# Variants of a minibinder against an Acinetobacter CopG-family protein

A phenylalanine on the target's N-terminal strand stood at the centre of this site, its ring surrounded by side chains from the binder's strands and second helix. The target was a CopG-family ribbon-helix-helix protein from Acinetobacter, and the binder was a 66-residue minibinder. All structures and binding outcomes here were computed rather than measured.

Target sequence: MKTKPFAVRLPIALATALERQAERESITVADVIRRILGQSIQSDKNQLIDQLTSLNVQVKLLINGQQQIIKKLSEFDVDMGNE

Starting binder sequence: SVLDALRPEISVYDDPNAPPLEPTPKSTVITIDLPEERADLLVRKLREFFDRLDREVAAEIEAAAQ

Predicted complex (target, then binder):
């Protein structure tokens, strides 16, 4: 099976949320995205429901990160870039 | 706006009509290896996934801001 590189531009907030998910699982951000896409493609009927559930988990992770930024929003200075 | 910061811009590297992807101060670029045989399907799915995620994140942020 041949693979080909594709480049995707992501907003920093989304990329940060995906980085946190990847770090929790000890995989790369590309692996997280590839898994979500694989679930989407493998889903014919029942896996569509699993795909929506996975999206909801990712949305909640993003919202939690965004709420922390919004709460500290006296200035637009993104400090989420620590290790 | 925070909602605008969450919106993904999907440009596929292998599209000759798309401008080259470059990072901006508010975004980053990630390279993903995908099966060449299904490239058109995967690009469509990627776009659909991020469009759906963008809508759900925007709705959740608006609800939390209330």
């Amino acid at each position: 099976m041949k693979t080909k590189p594709f480049a995707v531009r992501l907003p920093i907030a989304l990329a940060t949320a995906l980085e946190r998910q990847a770090e929790r699982e000890s995989i790369t951000v590309a692996d997280v995205i590839r898994r979500i896409l694989g679930q989407s493609i493998q889903s014919d009927k029942n896996q569509l429901i699993d795909q929506l559930t996975s999206l909801n988990v990712q949305v909640k992770l993003l919202i939690n990160g965004q709420q922390q930024i919004i709460k500290k929003l006296s200035e637009f200075d993104v400090d989420m870039g620590n290790e | 706006s925070v909602l605008d910061a969450l919106r993904p811009e999907i440009s596929v590297y292998d599209d000759p009509n798309a401008p080259p992807l470059e990072p901006t101060p508010k975004s980053t670029v990630i390279t993903i290896d995908l099966p060449e045989e299904r490239a058109d399907l995967l690009v469509r799915k990627l776009r659909e996934f991020f469009d759906r995620l963008d809508r759900e994140v925007a709705a959740e942020i608006e609800a939390a801001a209330q």

In the starting model, the binder's second strand paired with the target strand carrying Phe6, and its second helix lay against the target's hydrophobic side chains. Each design was made by changing the running best binder and was then compared with it.

## Lysine 26 to aspartate and threonine 28 to lysine

The design combining lysine 26 to aspartate with threonine 28 to lysine was predicted to bind as well as the starting sequence. Loop position 26 kept its backbone hydrogen bond with target Ile12, as did strand position 28 with target Leu10. The longer Lys28 also reached target Ile12 and Ala15 and formed a salt bridge with target Glu19. Such charge pairs may gain little when they compete with water. The start remained the running best.

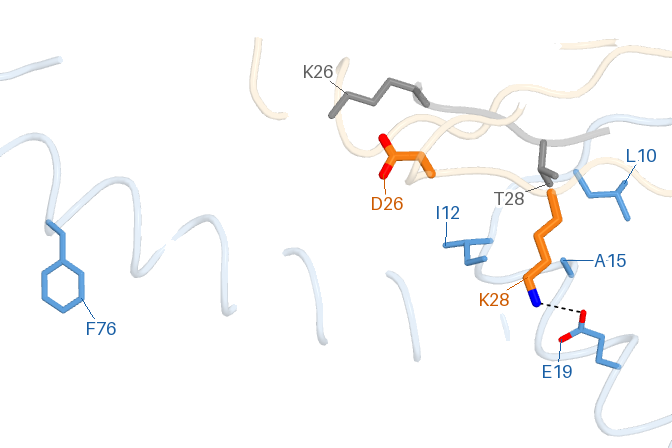
Lysine 26 to aspartate and threonine 28 to lysine, with old side chains in gray, new ones in orange, and target residues including Leu10, Ile12, Ala15 and Glu19 in blue. Here and below, any dashes link polar atoms that lie close in one sampled model; the discussion ignores those that don't recur across predictions.

## Alanine 5 to glycine

Modelling placed alanine 5 to glycine level with the running best. This residue of the binder's first helix only grazed target Pro11 in either form, so its methyl group probably contributed little. Binder Leu46 lost contact with target Val8, and the change was not kept.

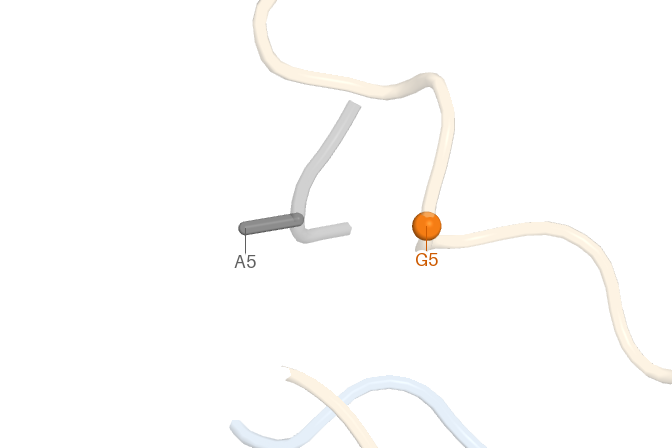
Alanine 5 to glycine, with no target residue near enough to be drawn.

## Valine 57 to tryptophan

Valine 57 to tryptophan left predicted binding unchanged. In the second helix, valine had rested against target Val59. The large indole kept that contact, reached target Pro11 and Ile63, and hydrogen-bonded to target Asn56. Losses elsewhere, including the packing of binder Phe49 against target Ile36 and Leu55, may have offset these gains. Valine stayed.

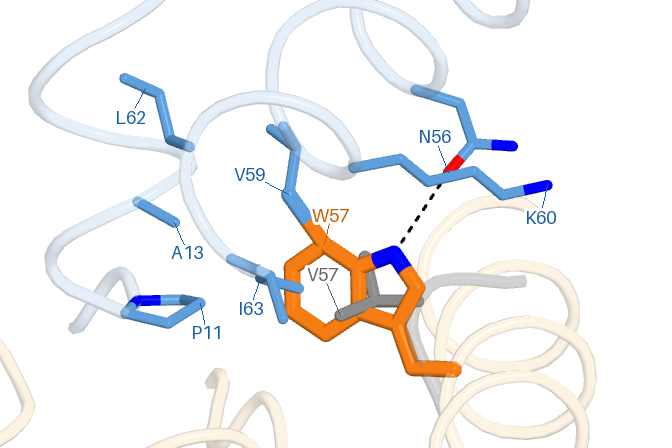
Valine 57 to tryptophan, shown with target residues including Pro11, Asn56, Val59 and Ile63.

## Leucine 34 to proline and alanine 39 to lysine

The design with leucine 34 to proline and alanine 39 to lysine was a worse predicted binder than the running best. Binder Leu34, in the second strand, had shared a backbone hydrogen bond with target Lys4, and both it and binder Ala39, in the second helix, had touched target Phe6.

The new complex could not be modelled reliably, so any explanation rested on the old contacts. Proline lacks an amide hydrogen and may have disturbed strand pairing, while lysine may have crowded the aromatic ring with a long, charged side chain. Their effects could not be separated, and both were dropped.

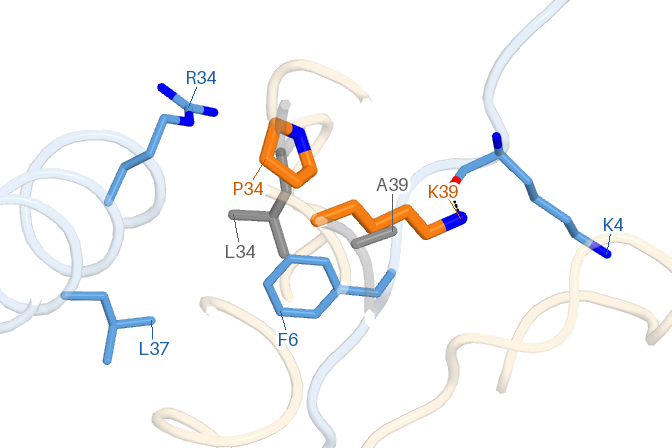
Leucine 34 to proline and alanine 39 to lysine, shown with target Lys4, Phe6, Arg34 and Leu37.

## Valine 12 to aspartate and lysine 26 to aspartate

The prediction for valine 12 to aspartate with lysine 26 to aspartate placed the pair above the running best. In the binder's first strand, Asp12 kept valine's contact with target Phe6 and added a salt bridge to target Lys4, while binder Asp14 lost its own bridge to that lysine. Position 26 retained its backbone bond with target Ile12. Binder Ile10 also settled against target Phe6 and Val8.

A better-placed partner for the target's lysine was a plausible cause, especially as Asp26 had already appeared in a neutral pair. However, neither change was tested alone. Both were carried forward.

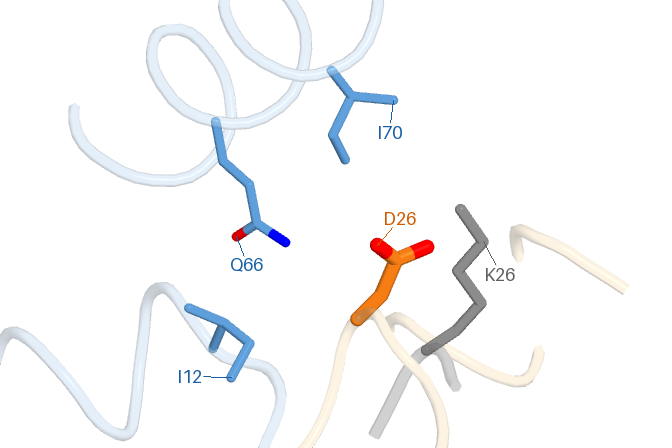
Lysine 26 to aspartate, with the old binder laid onto the new pose beside target Ile12, Gln66 and Ile70.

## Phenylalanine 50 to leucine

Phenylalanine 50 to leucine strengthened predicted binding. From the second helix, the ring had only skimmed target Val8, Leu10 and Leu14, whereas leucine packed against target Leu10. Neighbouring binder Phe49 regained a contact with target Ile36, although some contacts elsewhere were lost. The smaller, more flexible side chain probably fitted this hydrophobic patch better than a flat ring. This design became the running best.

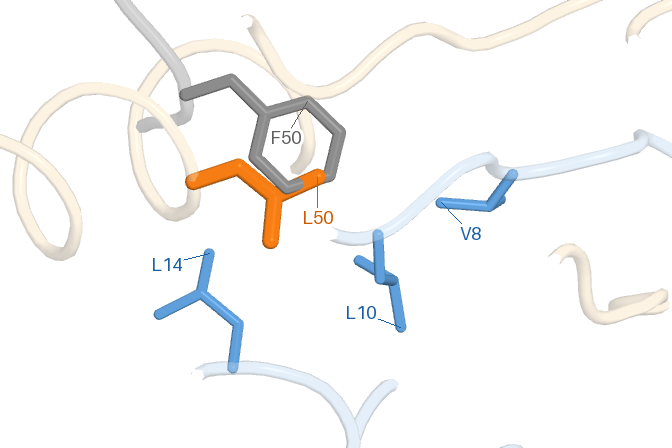
Phenylalanine 50 to leucine, shown with target Val8, Leu10 and Leu14.

## Aspartate 54 to alanine

The aspartate 54 to alanine design was computed to be a better binder than the running best. One helical turn beyond position 50, aspartate had made only marginal contact with target Pro11 and Leu14. Alanine sat against target Leu14, which binder Pro8 now touched as well, and binder Lys45 gained a hydrogen bond to target Ser40. A methyl group probably suited this nonpolar surface better than a carboxylate, and alanine also favors helices. The change was kept.

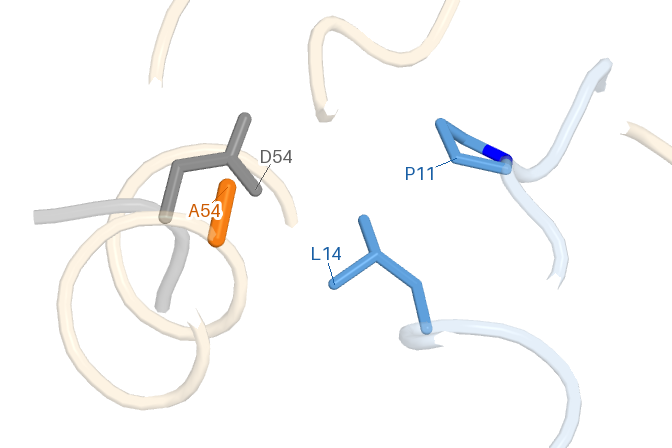
Aspartate 54 to alanine, shown with target Pro11 and Leu14.

## Tyrosine 13 to threonine

Modelling ranked tyrosine 13 to threonine alongside the running best. In the loop after the first strand, tyrosine had made a backbone hydrogen bond with target Pro5 and covered target Pro5, Phe6 and Ala7. Threonine kept the backbone bond and traded packing on the proline for another hydrogen bond to its backbone. The aromatic ring appeared dispensable, but the change brought no advantage and was not adopted.

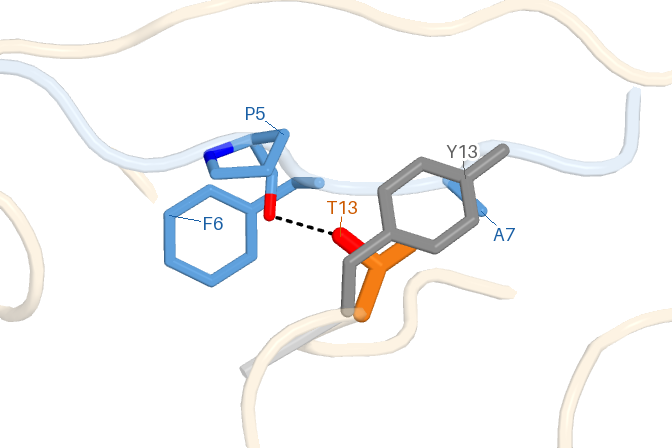
Tyrosine 13 to threonine, shown with target Pro5, Phe6 and Ala7.

## Serine 11 to valine and tyrosine 13 to alanine

Serine 11 to valine together with tyrosine 13 to alanine left expected binding about the same. Position 11, in the first strand, still paired with the backbone of target Ala7. Binder Ala13 held on to target Pro5 but no longer reached target Phe6 or Ala7. The surviving backbone bonds may have explained this tolerance. Neither change was retained.

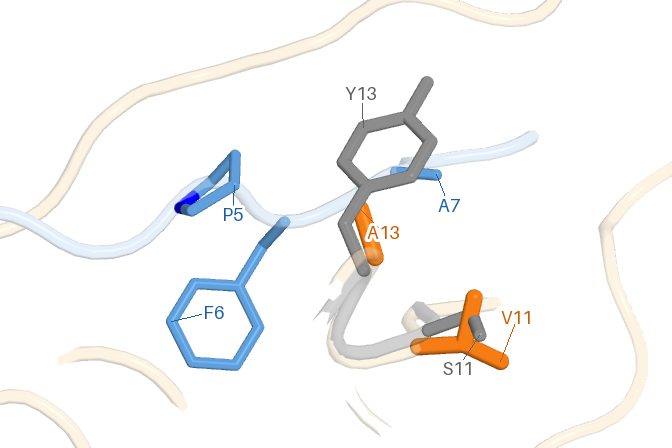
Serine 11 to valine and tyrosine 13 to alanine, shown with target Pro5, Phe6 and Ala7.

## Leucine 50 to valine

The leucine 50 to valine design was predicted to be a far worse binder than the running best. Where leucine had packed against target Leu10, valine merely brushed target Leu10 and Leu14, and binder Lys45 lost its hold on target Ser40. Valine is shorter and less suited to a helix. Since leucine had also outranked the larger phenylalanine, the position seemed to need a particular reach and shape as well as hydrophobicity. Leucine stayed.

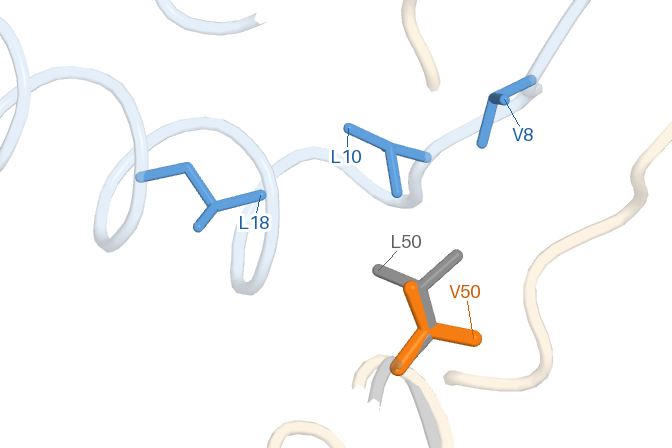
Leucine 50 to valine, shown with target Val8, Leu10 and Leu18.

## Proline 8 to phenylalanine and arginine 38 to isoleucine

Proline 8 to phenylalanine with arginine 38 to isoleucine came out level with the running best in the prediction. Both positions lay in binder loops. Proline had rested on target Leu14, whereas phenylalanine only grazed it and target Arg9 to Pro11. Isoleucine removed a positive charge near target Lys45 but found no stable partner. Binder Glu36 gained a salt bridge with target Lys2, so gains and losses may have cancelled. The pair was set aside.

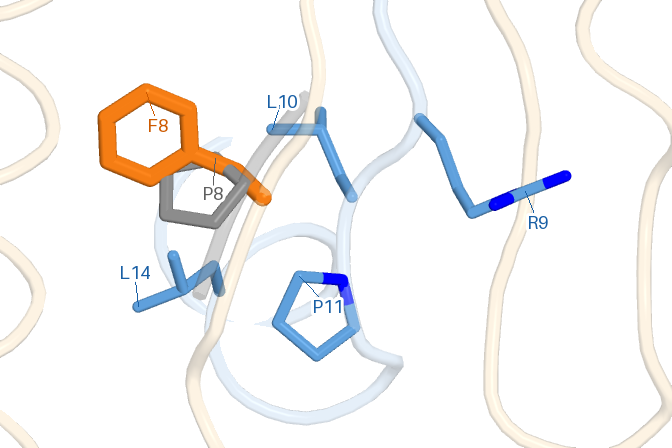
Proline 8 to phenylalanine, shown with target Arg9, Leu10, Pro11 and Leu14.

## Arginine 38 to leucine

Arginine 38 to leucine made no clear difference to modelled binding. It removed the like charge beside target Lys45, this time with no accompanying change, and leucine formed no lasting contact. The repulsion was therefore probably weak, and arginine remained.

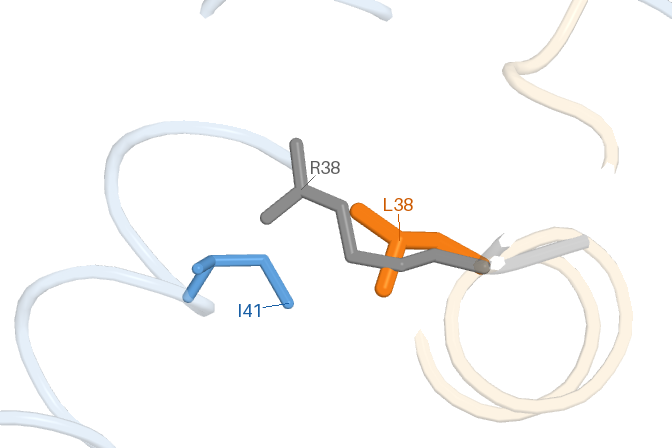
Arginine 38 to leucine, shown with target Ile41.

## Serine 11 to valine

On its own, serine 11 to valine gave as good a predicted binder as the running best. The backbone bond with target Ala7 persisted, and binder Ser27 gained a hydrogen bond to target Arg9. Position 11 seemed to work mainly through its backbone, which either residue could supply. The change was not kept.

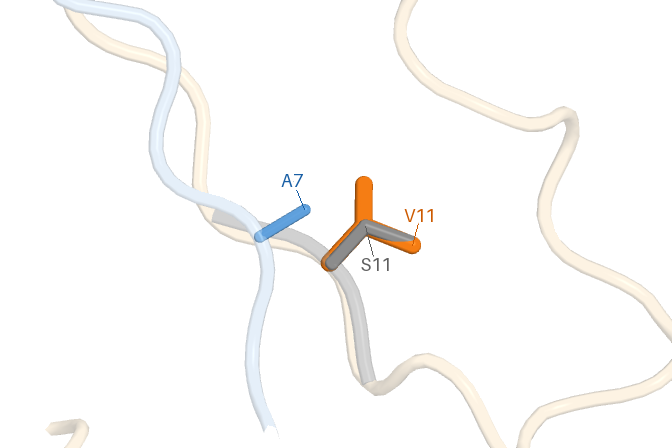
Serine 11 to valine, shown with target Ala7.

## Tyrosine 13 to methionine

The computed ranking put tyrosine 13 to methionine on a par with the running best. Methionine reproduced both the backbone bond with target Pro5 and the packing across target Pro5, Phe6 and Ala7. A flexible nonpolar chain apparently served as well as the ring, and tyrosine was left in place.

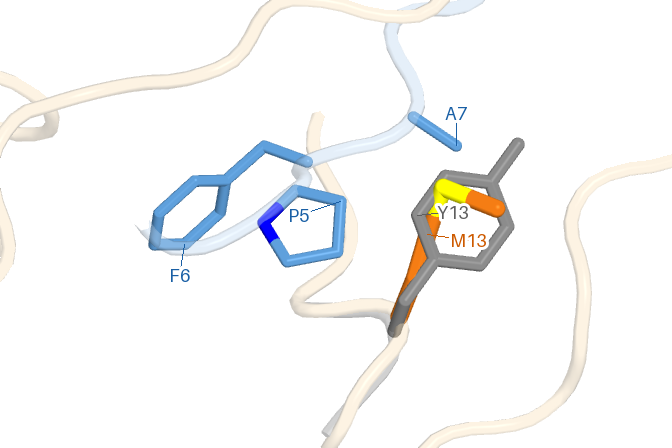
Tyrosine 13 to methionine, shown with target Pro5, Phe6 and Ala7.

## Leucine 6 to glutamate

Leucine 6 to glutamate left predicted binding where it was. In the first helix, leucine had lain at the fringe of target Pro11, Ala13 and Leu14, and glutamate made only glancing contact with the proline. The position was probably exposed enough to accept a charge. The running best did not change.

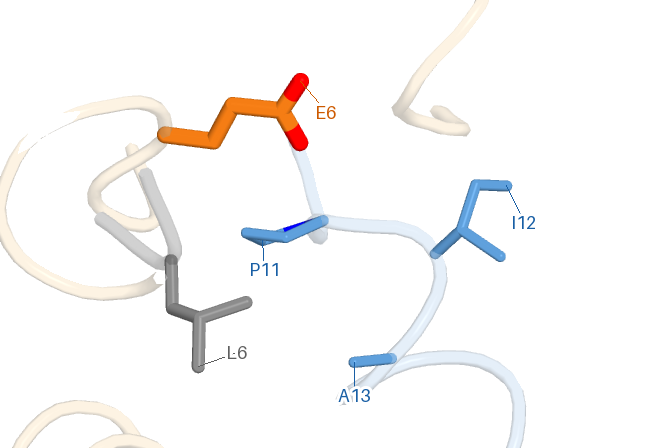
Leucine 6 to glutamate, shown with target Pro11, Ile12 and Ala13.

## Tyrosine 13 to proline

The tyrosine 13 to proline design was expected to bind as well as the running best. Proline gave up the backbone bond with target Pro5 but packed against target Lys4, Pro5 and Phe6, while binder Asp14 recovered its salt bridge with target Lys4. Either these contacts compensated or the lost bond mattered little. The change was not carried forward.

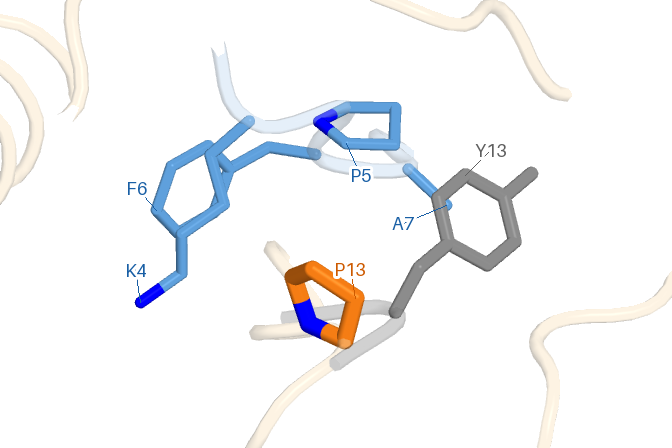
Tyrosine 13 to proline, shown with target Lys4, Pro5, Phe6 and Ala7.

## The final design and the target's preferences

The best design overall combined valine 12 to aspartate, lysine 26 to aspartate, phenylalanine 50 to leucine and aspartate 54 to alanine. It was predicted to bind far better than the start, and its interface was modelled with confidence.

Final binder sequence: SVLDALRPEISDYDDPNAPPLEPTPDSTVITIDLPEERADLLVRKLREFLDRLAREVAAEIEAAAQ

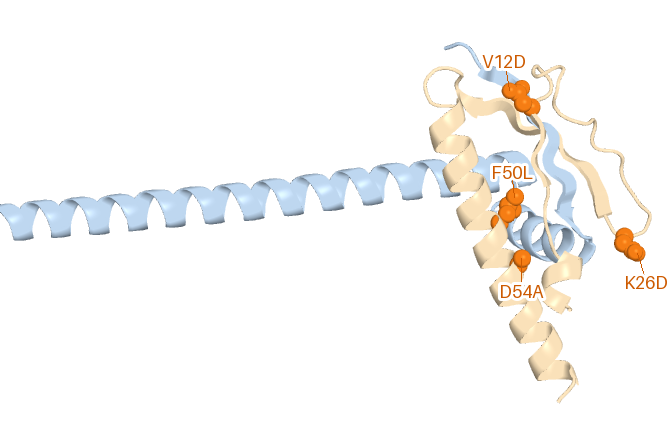
The whole final complex, with the target in pale blue, the binder in pale orange, and side chains that differ from the start as orange spheres.

The predictions favored a binder that paired with both edges of the target's strand, through the backbones of binder positions 9 and 11 on one side and 28, 30, 32 and 34 on the other. Nonpolar binder residues Ile10, Leu34, Ala39 and Val43 surrounded target Phe6, while the binder's acidic Glu9 and Asp12 met target Arg9 and Lys4, respectively. On the second helix, the predictions preferred leucine at 50 against target Leu10 and a small, uncharged alanine at 54 against target Leu14.

Binder positions 5, 6, 11, 13, 38 and 57 tolerated the substitutions tried, and extra contacts did not reliably help. The models argued against a short or aromatic side chain at 50, a carboxylate at 54, and the combination of proline at 34 with lysine at 39 beside target Phe6.